# Designing a Minibinder Against a TetR-Family Regulator: Questions and Answers

The target is a transcriptional regulator of the TetR family from Actinomycetota.

Target sequence: MPKDKTQSHELVMRAAKEEFLELGYEKASMRSIAEKAGLTGGALYKHFASKEEMFSALIDPVFEEMVRFYREQTNRSRHVLLAEGVDAFEQASAESSQLLLKFVYSHFDEFQLMFHAPQGTKYADIRERMVQMEMESSQGQERVVKDDPTDDPGFSEDLKHIFFTMSLVPLFEIIEHRYRYDEAKRIVAVISEAQNYAWSRMLALSKESNGSS

Starting binder, 63 residues: MKNLTPEEKARKEERTRKLKAILDNQDEELDEAEKAGGDSEEEDMILALVLFFRYLMGLYPVN

Predicted starting complex, target first:
């Protein structure tokens, strides 16, 4: 019966997610997942060829939706920026920030799996890799918007690295320690404002040093 | 109603230009990463997560 296969797939996905969340990737096993799903090992392999394929099937759809949602929000904010200016953009971005946080909480289990993924998966070392990528992306942005070639980024580069590392920590901590959604909303709002103030002040201090020439 | 001085208007126009350039560049980076495929699939994921979290935290280098 066709609906038996659909129900079996949903049971497999639920069992896999429970196993990975309980035991972690390395201790999770295809045999244990099959048992949780009420399937033989052979029947499980009809759904997935490997533990790695199963793990990716849980996370990849969330990643794809995350990218689509991100692009929707930035397109909206870009439209606001061009139509209504910077002050309206900042307000729209604050609203989008809370929507993106809601997305994280709608998929909180998958973000847990992602951030605890072991060596040998494409998700390994995700926190460290995000910090390094943040530095690379920021450097590209700086070149695009930099108007004065005499600006000295040496001190700014060191501060940017420290600042980017710090800027990701609140979300890493929220996910790691499973903060409640209402607590996370308050934390993000407060810290995001503080970080933007600190960043703006850092830029001003950097320009004062360069402007003395 | 705000009647901006010429100086204030120029500052807002410059910030608008910089923010637009940042947003466009982020879209291009993400588009290029997605087209690369293969070996860069993991980099695509990391870049998308970084951009998502940066936007979530409201952190822009020109603010």
């Amino acid at each position: 019966m066709p609906k038996d296969k659909t129900q079996s797939h949903e049971l497999v996905m639920r069992a896999a997610k429970e196993e990975f969340l309980e035991l972690g990737y390395e201790k999770a096993s295809m045999r244990s997942i099959a048992e949780k799903a009420g399937l033989t090992g052979g029947a499980l392999y009809k759904h997935f060829a490997s533990k790695e394929e199963m793990f990716s099937a849980l996370i990849d759809p969330v990643f794809e939706e995350m990218v689509r949602f991100y692009r929707e929000q930035t397109n909206r904010s870009r439209h606001v920026l061009l139509a209504e200016g910077v002050d309206a953009f900042e307000q729209a971005s604050a609203e989008s920030s809370q929507l993106l946080l809601k997305f994280v909480y709608s998929h909180f289990d998958e973000f847990q799996l992602m951030f605890h993924a072991p060596q040998g998966t494409k998700y390994a070392d995700i926190r460290e890799r995000m910090v390094q990528m943040e530095m690379e992306s920021s450097q590209g942005q700086e070149r695009v918007v930099k108007d004065d070639p005499t600006d000295d980024p040496g001190f700014s580069e060191d501060l940017k690295h420290i600042f980017f590392t710090m800027s990701l920590v609140p979300l890493f901590e929220i996910i790691e320690h499973r903060y409640r959604y209402d607590e996370a909303k308050r934390i993000v709002a407060v810290i995001s404002e503080a970080q933007n103030y600190a960043w703006s002040r850092m830029l001003a201090l950097s320009k004062e040093s360069n402007g003395s020439s | 109603m705000k009647n901006l001085t010429p100086e204030e208007k120029a500052r807002k126009e410059e910030r608008t230009r910089k923010l637009k350039a940042i947003l466009d560049n982020q879209d291009e980076e993400l588009d290029e990463a997605e087209k690369a495929g293969g070996d860069s699939e993991e980099e695509d994921m990391i870049l998308a997560l970084v951009l998502f979290f940066r936007y979530l935290m409201g952190l822009y280098p020109v603010n």

Nothing here was measured in a lab: the structures are computed, and each effect was called from how a structure prediction model scored the interface.

## D to W at position 24, L to Y at position 30, L to V at position 47, L to H at position 56

Would you expect these four substitutions to help the binder engage the target, compared with the starting design, which is the first reference?

Result: No, they are predicted to hinder engagement. On the binder's first helix, D24 forms a salt bridge with target R78; W24 only lies against R78 and L82. Y30 keeps R71 but swaps Y70 for V67. On the second helix, V47 still meets M133, while H56 loses L101, L171 and V188. Polar histidine probably suits that greasy patch less well than leucine, though the four changes are not separated. The reference stays.

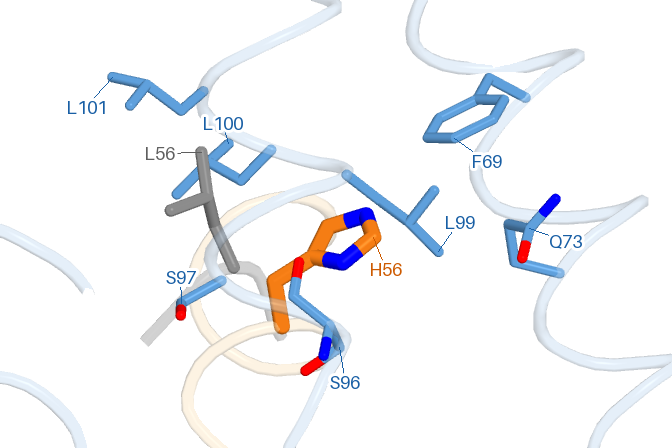
Close-up of L to H at position 56, with the old side chain gray, the new one orange and target residues blue, including S96, S97, L100 and L101. Dashes in these pictures mark polar contacts in a single prediction; some don't hold up in repeat predictions, and the text doesn't count them.

## L to F at position 30, L to M at position 47, F to E at position 52

Is this binder a worse binder after the three substitutions than the reference is?

Result: Yes, it is predicted to bind far worse. In the reference, L30 touches target Y70 and R71, L47 touches M133, and F52 on the second helix sits among M66, L100, F103 and V104. The variant's placement is too uncertain for its new contacts to be read. A likely contributor is E52, which brings a charge to a hydrophobic site. The reference stays.

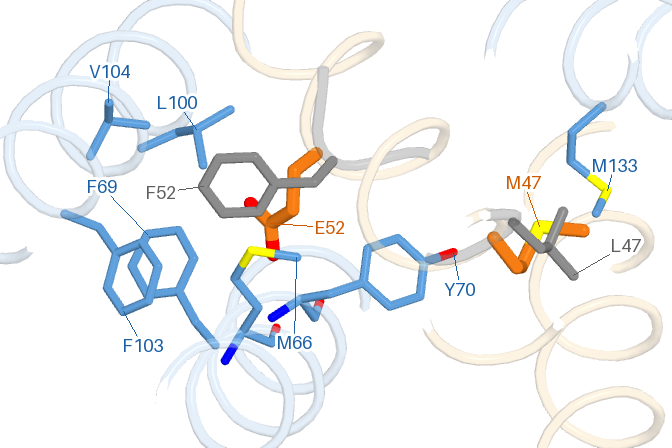
Close-up of F to E at position 52 and L to M at position 47, with target residues M66, L100, F103, V104 and M133.

## N to F at position 25, Y to F at position 55

Might this double variant be expected to bind the target more poorly?

Result: No; it is predicted to bind better. On the first helix, N25 touches target Q141 and V144, and F25 adds G140. On the second, Y55 hydrogen-bonds to S77 and the backbone of Q73; F55 gives up both bonds but still rests against Y70, Q73, T74, S96 and L100, and adds S77 and S93. Perhaps ring contact matters more here than the lost hydroxyl, but the pair was tried only together. Both substitutions carry forward into the new reference.

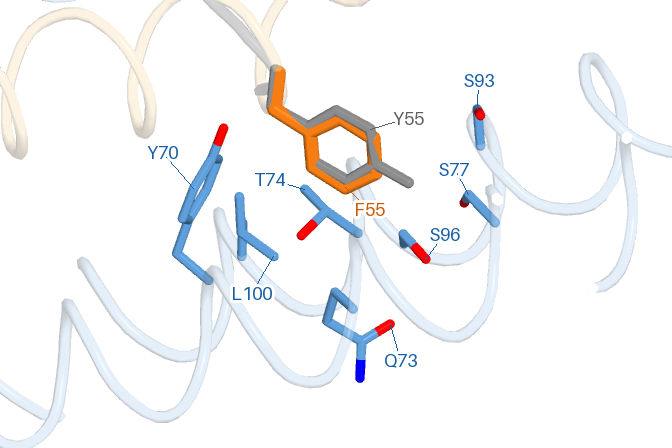
Close-up of Y to F at position 55, with target residues Y70, Q73, T74, S77, S93, S96 and L100.

## F to P at position 52, L to F at position 59

Consider this pair. Does it raise, lower or preserve binding to the target?

Result: It is predicted to lower it. P52 keeps M66 and gains Y70, but loses F52's contacts with target L100, F103 and V104. In the loop after the second helix, F59 holds on to L59's partners F163 and F164 and adds W199. Since position 59 loses nothing, proline is the likelier problem: it is smaller than phenylalanine and tends to disrupt helices. The reference stays.

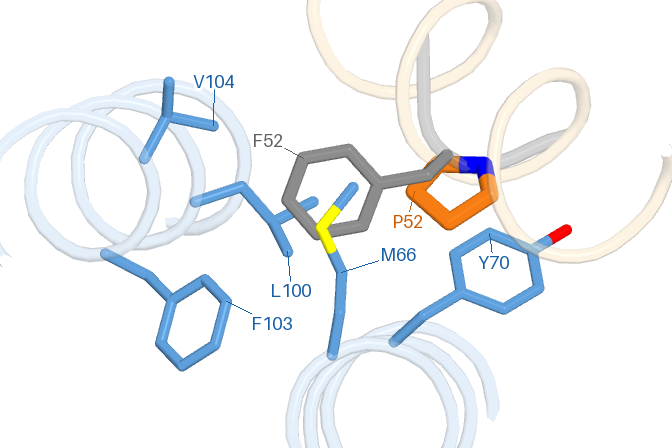
Close-up of F to P at position 52, with target residues M66, Y70, L100, F103 and V104.

## A to V at position 21, D to P at position 24, F to A at position 53

Does this triple change weaken the interaction between the binder and the target?

Result: Yes, it is predicted to weaken it greatly. V21 trades target V144 for P149, and P24 loses D24's salt bridge with R78. On the second helix, F53 fills a space lined by F115, M130, L168, L171 and F172, whereas A53 only grazes M130, L168 and L171. Alanine is probably too small to replace that ring, although the other two changes may share the blame. The reference stays.

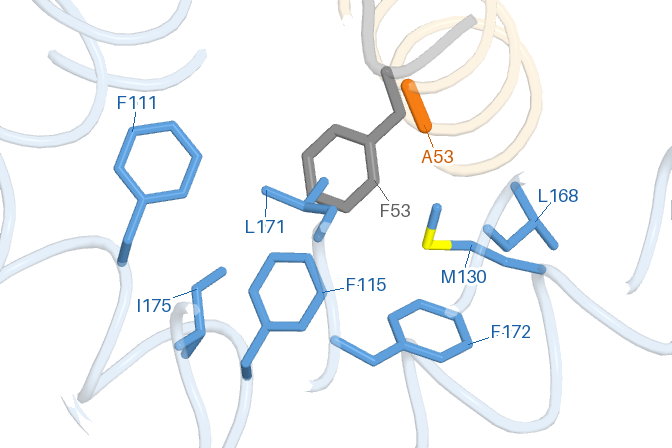
Close-up of F to A at position 53, with target residues F115, M130, L168, L171 and F172.

## E to Q at position 29, L to Y at position 30, L to D at position 56

Would you expect these three substitutions to help the binder engage the target?

Result: No, they are predicted to hinder engagement severely. Q29 keeps E29's hydrogen bond to target S137, and Y30 again exchanges Y70 for V67. D56 retains the backbone hydrogen bond to S97 and its contacts with L100 and L101, but loses L171 and V188. An acidic group among hydrophobic side chains is a plausible cause, not an isolated one. The reference stays.

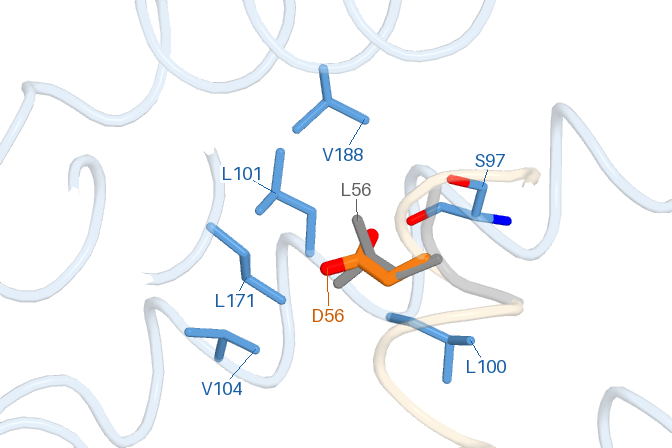
Close-up of L to D at position 56, with target residues S97, L100, L101, L171 and V188.

## K to Y at position 12, V to E at position 50, L to V at position 56

Is this binder a worse binder after the three substitutions than the reference is?

Result: Yes, it is predicted to bind worse. Near the start of the first helix, K12 forms a salt bridge with target D87; Y12 instead hydrogen-bonds to the backbone of V86 and D87. On the second helix, E50 drops V50's contacts with M130 and M133 but remains beside E134, and V56 loses only V188. Placing acidic E50 near acidic E134 may well be unfavorable. The reference stays.

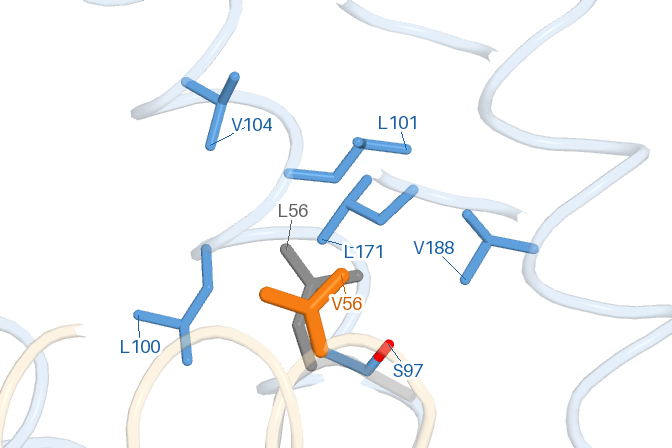
Close-up of L to V at position 56, with target residues S97, L100, L101, L171 and V188.

## L to M at position 59, P to N at position 61

Might this double variant be expected to bind the target more poorly?

Result: No; binding is predicted to be similar. Both positions lie in the binder's closing loop. M59 keeps target F163 and exchanges F164 for Q195, while N61 still meets W199, as P61 does. Methionine is flexible and hydrophobic like leucine, which may explain the small effect. The reference stays.

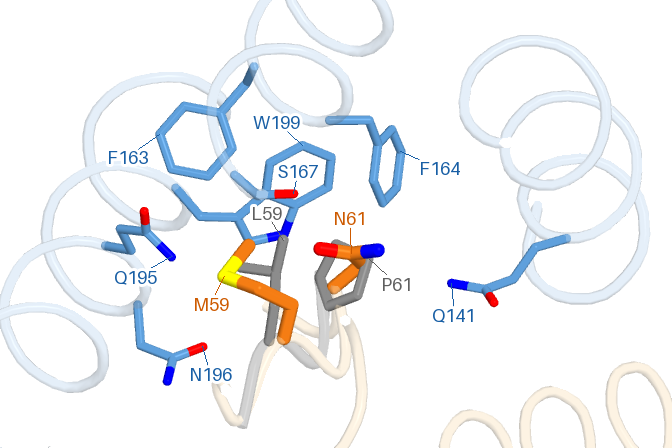
Close-up of L to M at position 59 and P to N at position 61, with target residues F163, F164, Q195 and W199.

## K to Y at position 18, L to F at position 19, D to Y at position 31, L to F at position 49

Consider these four together. Do they raise, lower or preserve binding to the target?

Result: They are predicted to lower it by a wide margin. F19 adds target V86 to L19's contacts, and F49 adds F63 and Y123 to those of L49. Yet on the first helix Y18 loses K18's salt bridge with D147, and Y31 loses D31's with R71. Those lost charge pairs may outweigh the extra aromatic contact. The reference stays.

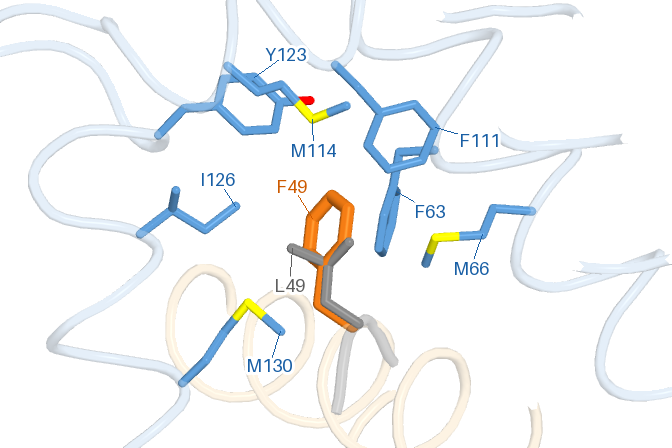
Close-up of L to F at position 49, with target residues F63, M66, M114, Y123, I126 and M130.

## K to M at position 20, F to E at position 25, L to F at position 49, R to H at position 54

Does this fourfold change weaken the interaction between the binder and the target?

Result: Yes, it is predicted to weaken it greatly. M20 keeps target L82 and adds R78 and L81, and F49 again gains F63. Against that, E25 loses F25's contacts with G140, Q141 and V144. H54 gives up R54's salt bridge with E134 and its hydrogen bonds to S137 and Q141, resting on F164 and L168 instead. Losing the charge pair with E134 is one likely cost. The reference stays.

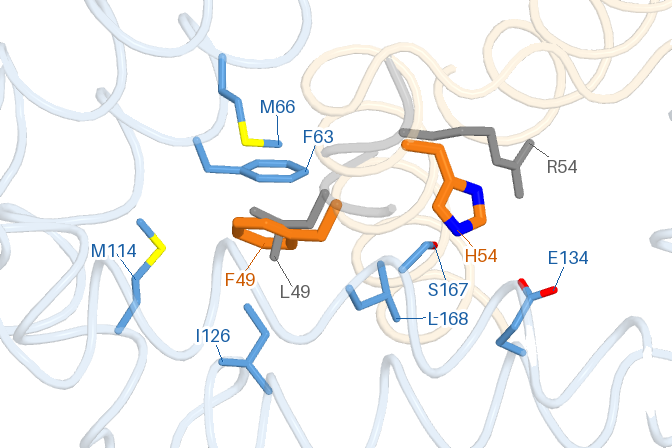
Close-up of L to F at position 49 and R to H at position 54, with target residues F63, M66, E134 and L168.

## R to K at position 17, L to A at position 51, L to Y at position 56

Would you expect these three substitutions to help the binder engage the target?

Result: No, they are predicted to hinder engagement. Position 17 has little contact either way, and A51 still reaches target Y70, as L51 does. Y56 keeps L171 and V188 and gains a hydrogen bond to Q195, but loses L100, L101 and the backbone hydrogen bond to S97. Tyrosine may be too large to sit as leucine does. The reference stays.

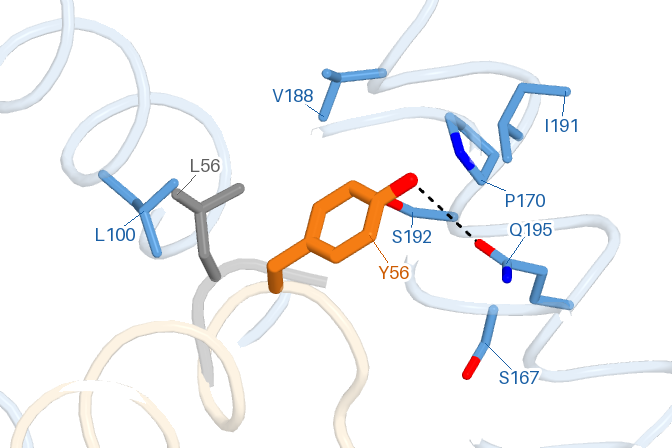
Close-up of L to Y at position 56, with target residues L100, V188 and Q195.

## E to Y at position 29, L to W at position 56

Is this binder a worse binder after the two substitutions than the reference is?

Result: Yes, it is predicted to bind far worse. Y29 trades E29's hydrogen bond with target S137 for one with E136. W56 keeps L100 and the backbone hydrogen bond to S97 but leaves L101, L171 and V188, settling among Q73, S77, S93 and S96. Tryptophan's bulk probably does not fit leucine's place, though Y29 may contribute. The reference stays.

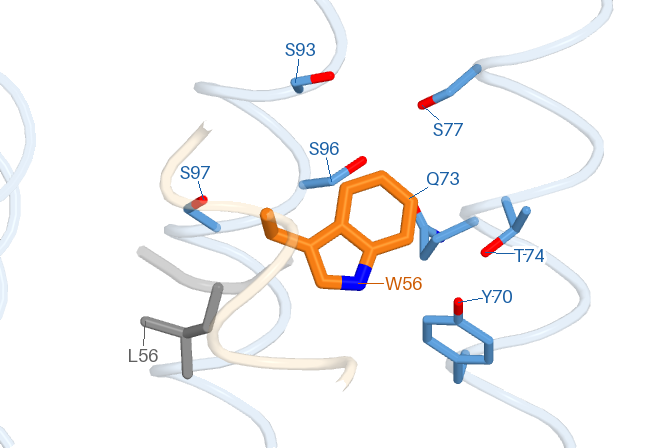
Close-up of L to W at position 56, with target residues Q73, S77, S93, S96 and S97.

## D to Y at position 44, G to R at position 58, N to D at position 63

Might this triple variant be expected to bind the target more poorly?

Result: No; it is predicted to bind better. On the second helix, Y44 rests on target F63, which D44 hardly reaches. In the loop, G58 offers only a backbone hydrogen bond to N196. R58 keeps it and adds salt bridges with E90 and E193 and a hydrogen bond to S93. Position 63 has only slight contacts before and after. Arginine's positive charge suits this acidic spot, a likely but unisolated benefit. All three substitutions carry forward into the new reference.

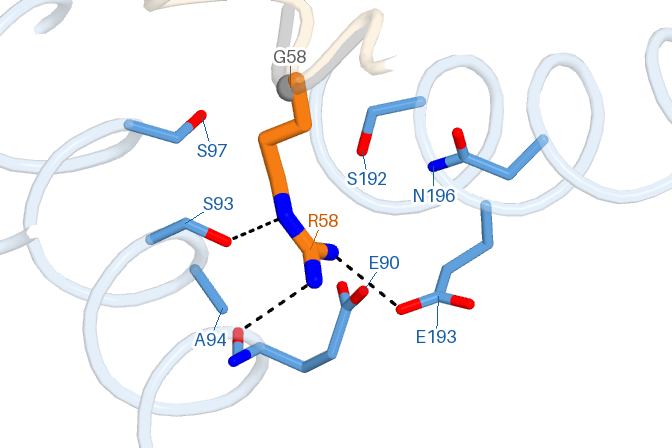
Close-up of G to R at position 58, with target residues E90, S93, A94, S97, S192, E193 and N196.

## R to Q at position 15, Q to H at position 26, G to E at position 38, L to M at position 59

Consider these four together. Do they raise, lower or preserve binding to the target?

Result: They are predicted to raise it. On the first helix, Q15 loses R15's salt bridge with target E90, and H26 keeps Q26's hydrogen bond to Q141. Position 38, between the helices, has no lasting contact either way. M59 holds F163 and F164, adds S167 and W199, and gains a backbone hydrogen bond to Q141. Losing R15 may cost little because R58 already pairs with E90. All four carry forward into the new reference.

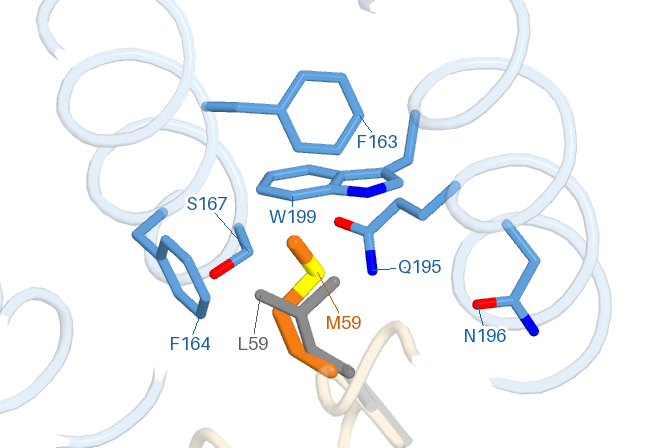
Close-up of L to M at position 59, with target residues F163, F164, S167 and W199.

## F to Y at position 25, L to I at position 49

Does this pair weaken the interaction between the binder and the target?

Result: No, the interaction is predicted to be essentially unaffected. Y25 keeps all of F25's partners, target G140, Q141 and V144. I49 loses M114 but gains F63, while holding M66, I126 and M130. Both swaps preserve the broad character of the side chain, which fits the small effect. The reference stays.

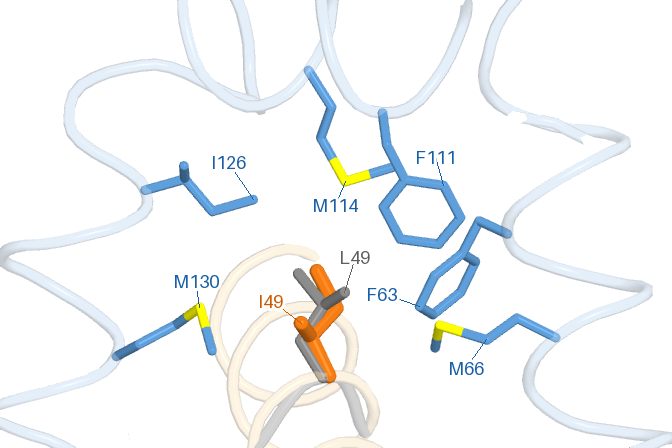
Close-up of L to I at position 49, with target residues F63, M66, M114, I126 and M130.

## K to H at position 12, D to E at position 24, F to Q at position 53, F to Y at position 55

Would you expect these four substitutions to help the binder engage the target?

Result: No, they are predicted to hinder engagement severely. In the reference, K12 pairs with target D87, D24 with R78, F53 sits among F115, M130, L168, L171 and F172, and F55 lies against Y70, T74 and L100. The variant's placement is too uncertain to show what replaces these contacts. Polar Q53 in a hydrophobic site is one plausible cause. The reference stays.

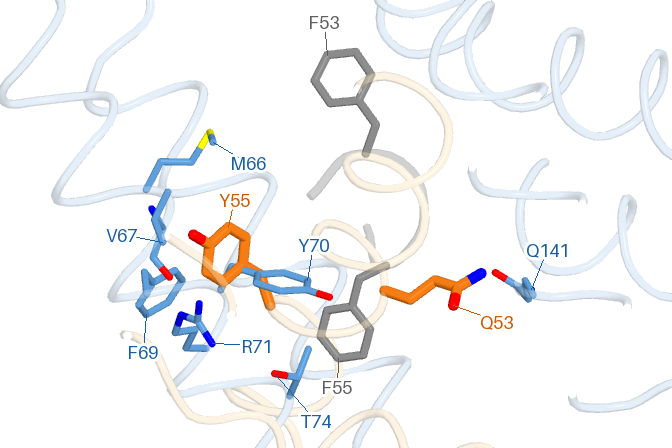
Close-up of F to Y at position 55 and F to Q at position 53, with the variant laid onto the earlier design's pose and target residues including M66, Y70, R71, T74 and Q141.

## The best design overall

The best design is the reference that gained Q15, H26, E38 and M59, on top of F25, F55, Y44, R58 and D63. It is predicted to bind far better than the starting binder.

Final binder sequence: MKNLTPEEKARKEEQTRKLKAILDFHDEELDEAEKAGEDSEEEYMILALVLFFRFLMRMYPVD

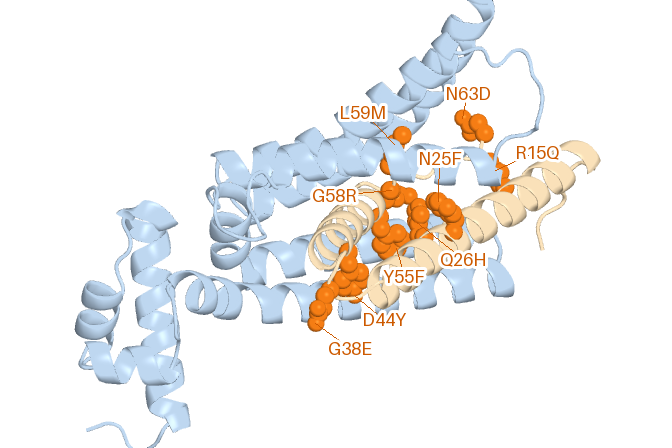
The whole final complex, with the target pale blue, the binder pale orange and the side chains that differ from the start shown as orange spheres.

## What this target wants from a binder

The predictions favor a hydrophobic core on the binder's second helix. Positions 52 and 53 favor phenylalanine: E and P at 52, and A and Q at 53, all appear in weaker variants. Position 56 favors leucine, since H, D, V, Y and W all came in groups that fell, though never alone. Position 49 accepts leucine or isoleucine; phenylalanine gained contacts there, yet both groups containing it fell.

Aromatic residues look suitable at 25, where F and Y score alike, and at 55, where F arrived with an improvement. Position 59 takes leucine or methionine.

Charge should complement the target. Acids at 24 and 31 face R78 and R71, K12 faces D87, R54 faces E134, and R58 faces E90. Most changes that broke these pairs fell, always in company; R15 could go once R58 was in place.

The predictions advise against acids in hydrophobic sites or beside E134, and against proline within the helices. Because most substitutions came in groups, these are leanings to test one position at a time, not settled rules.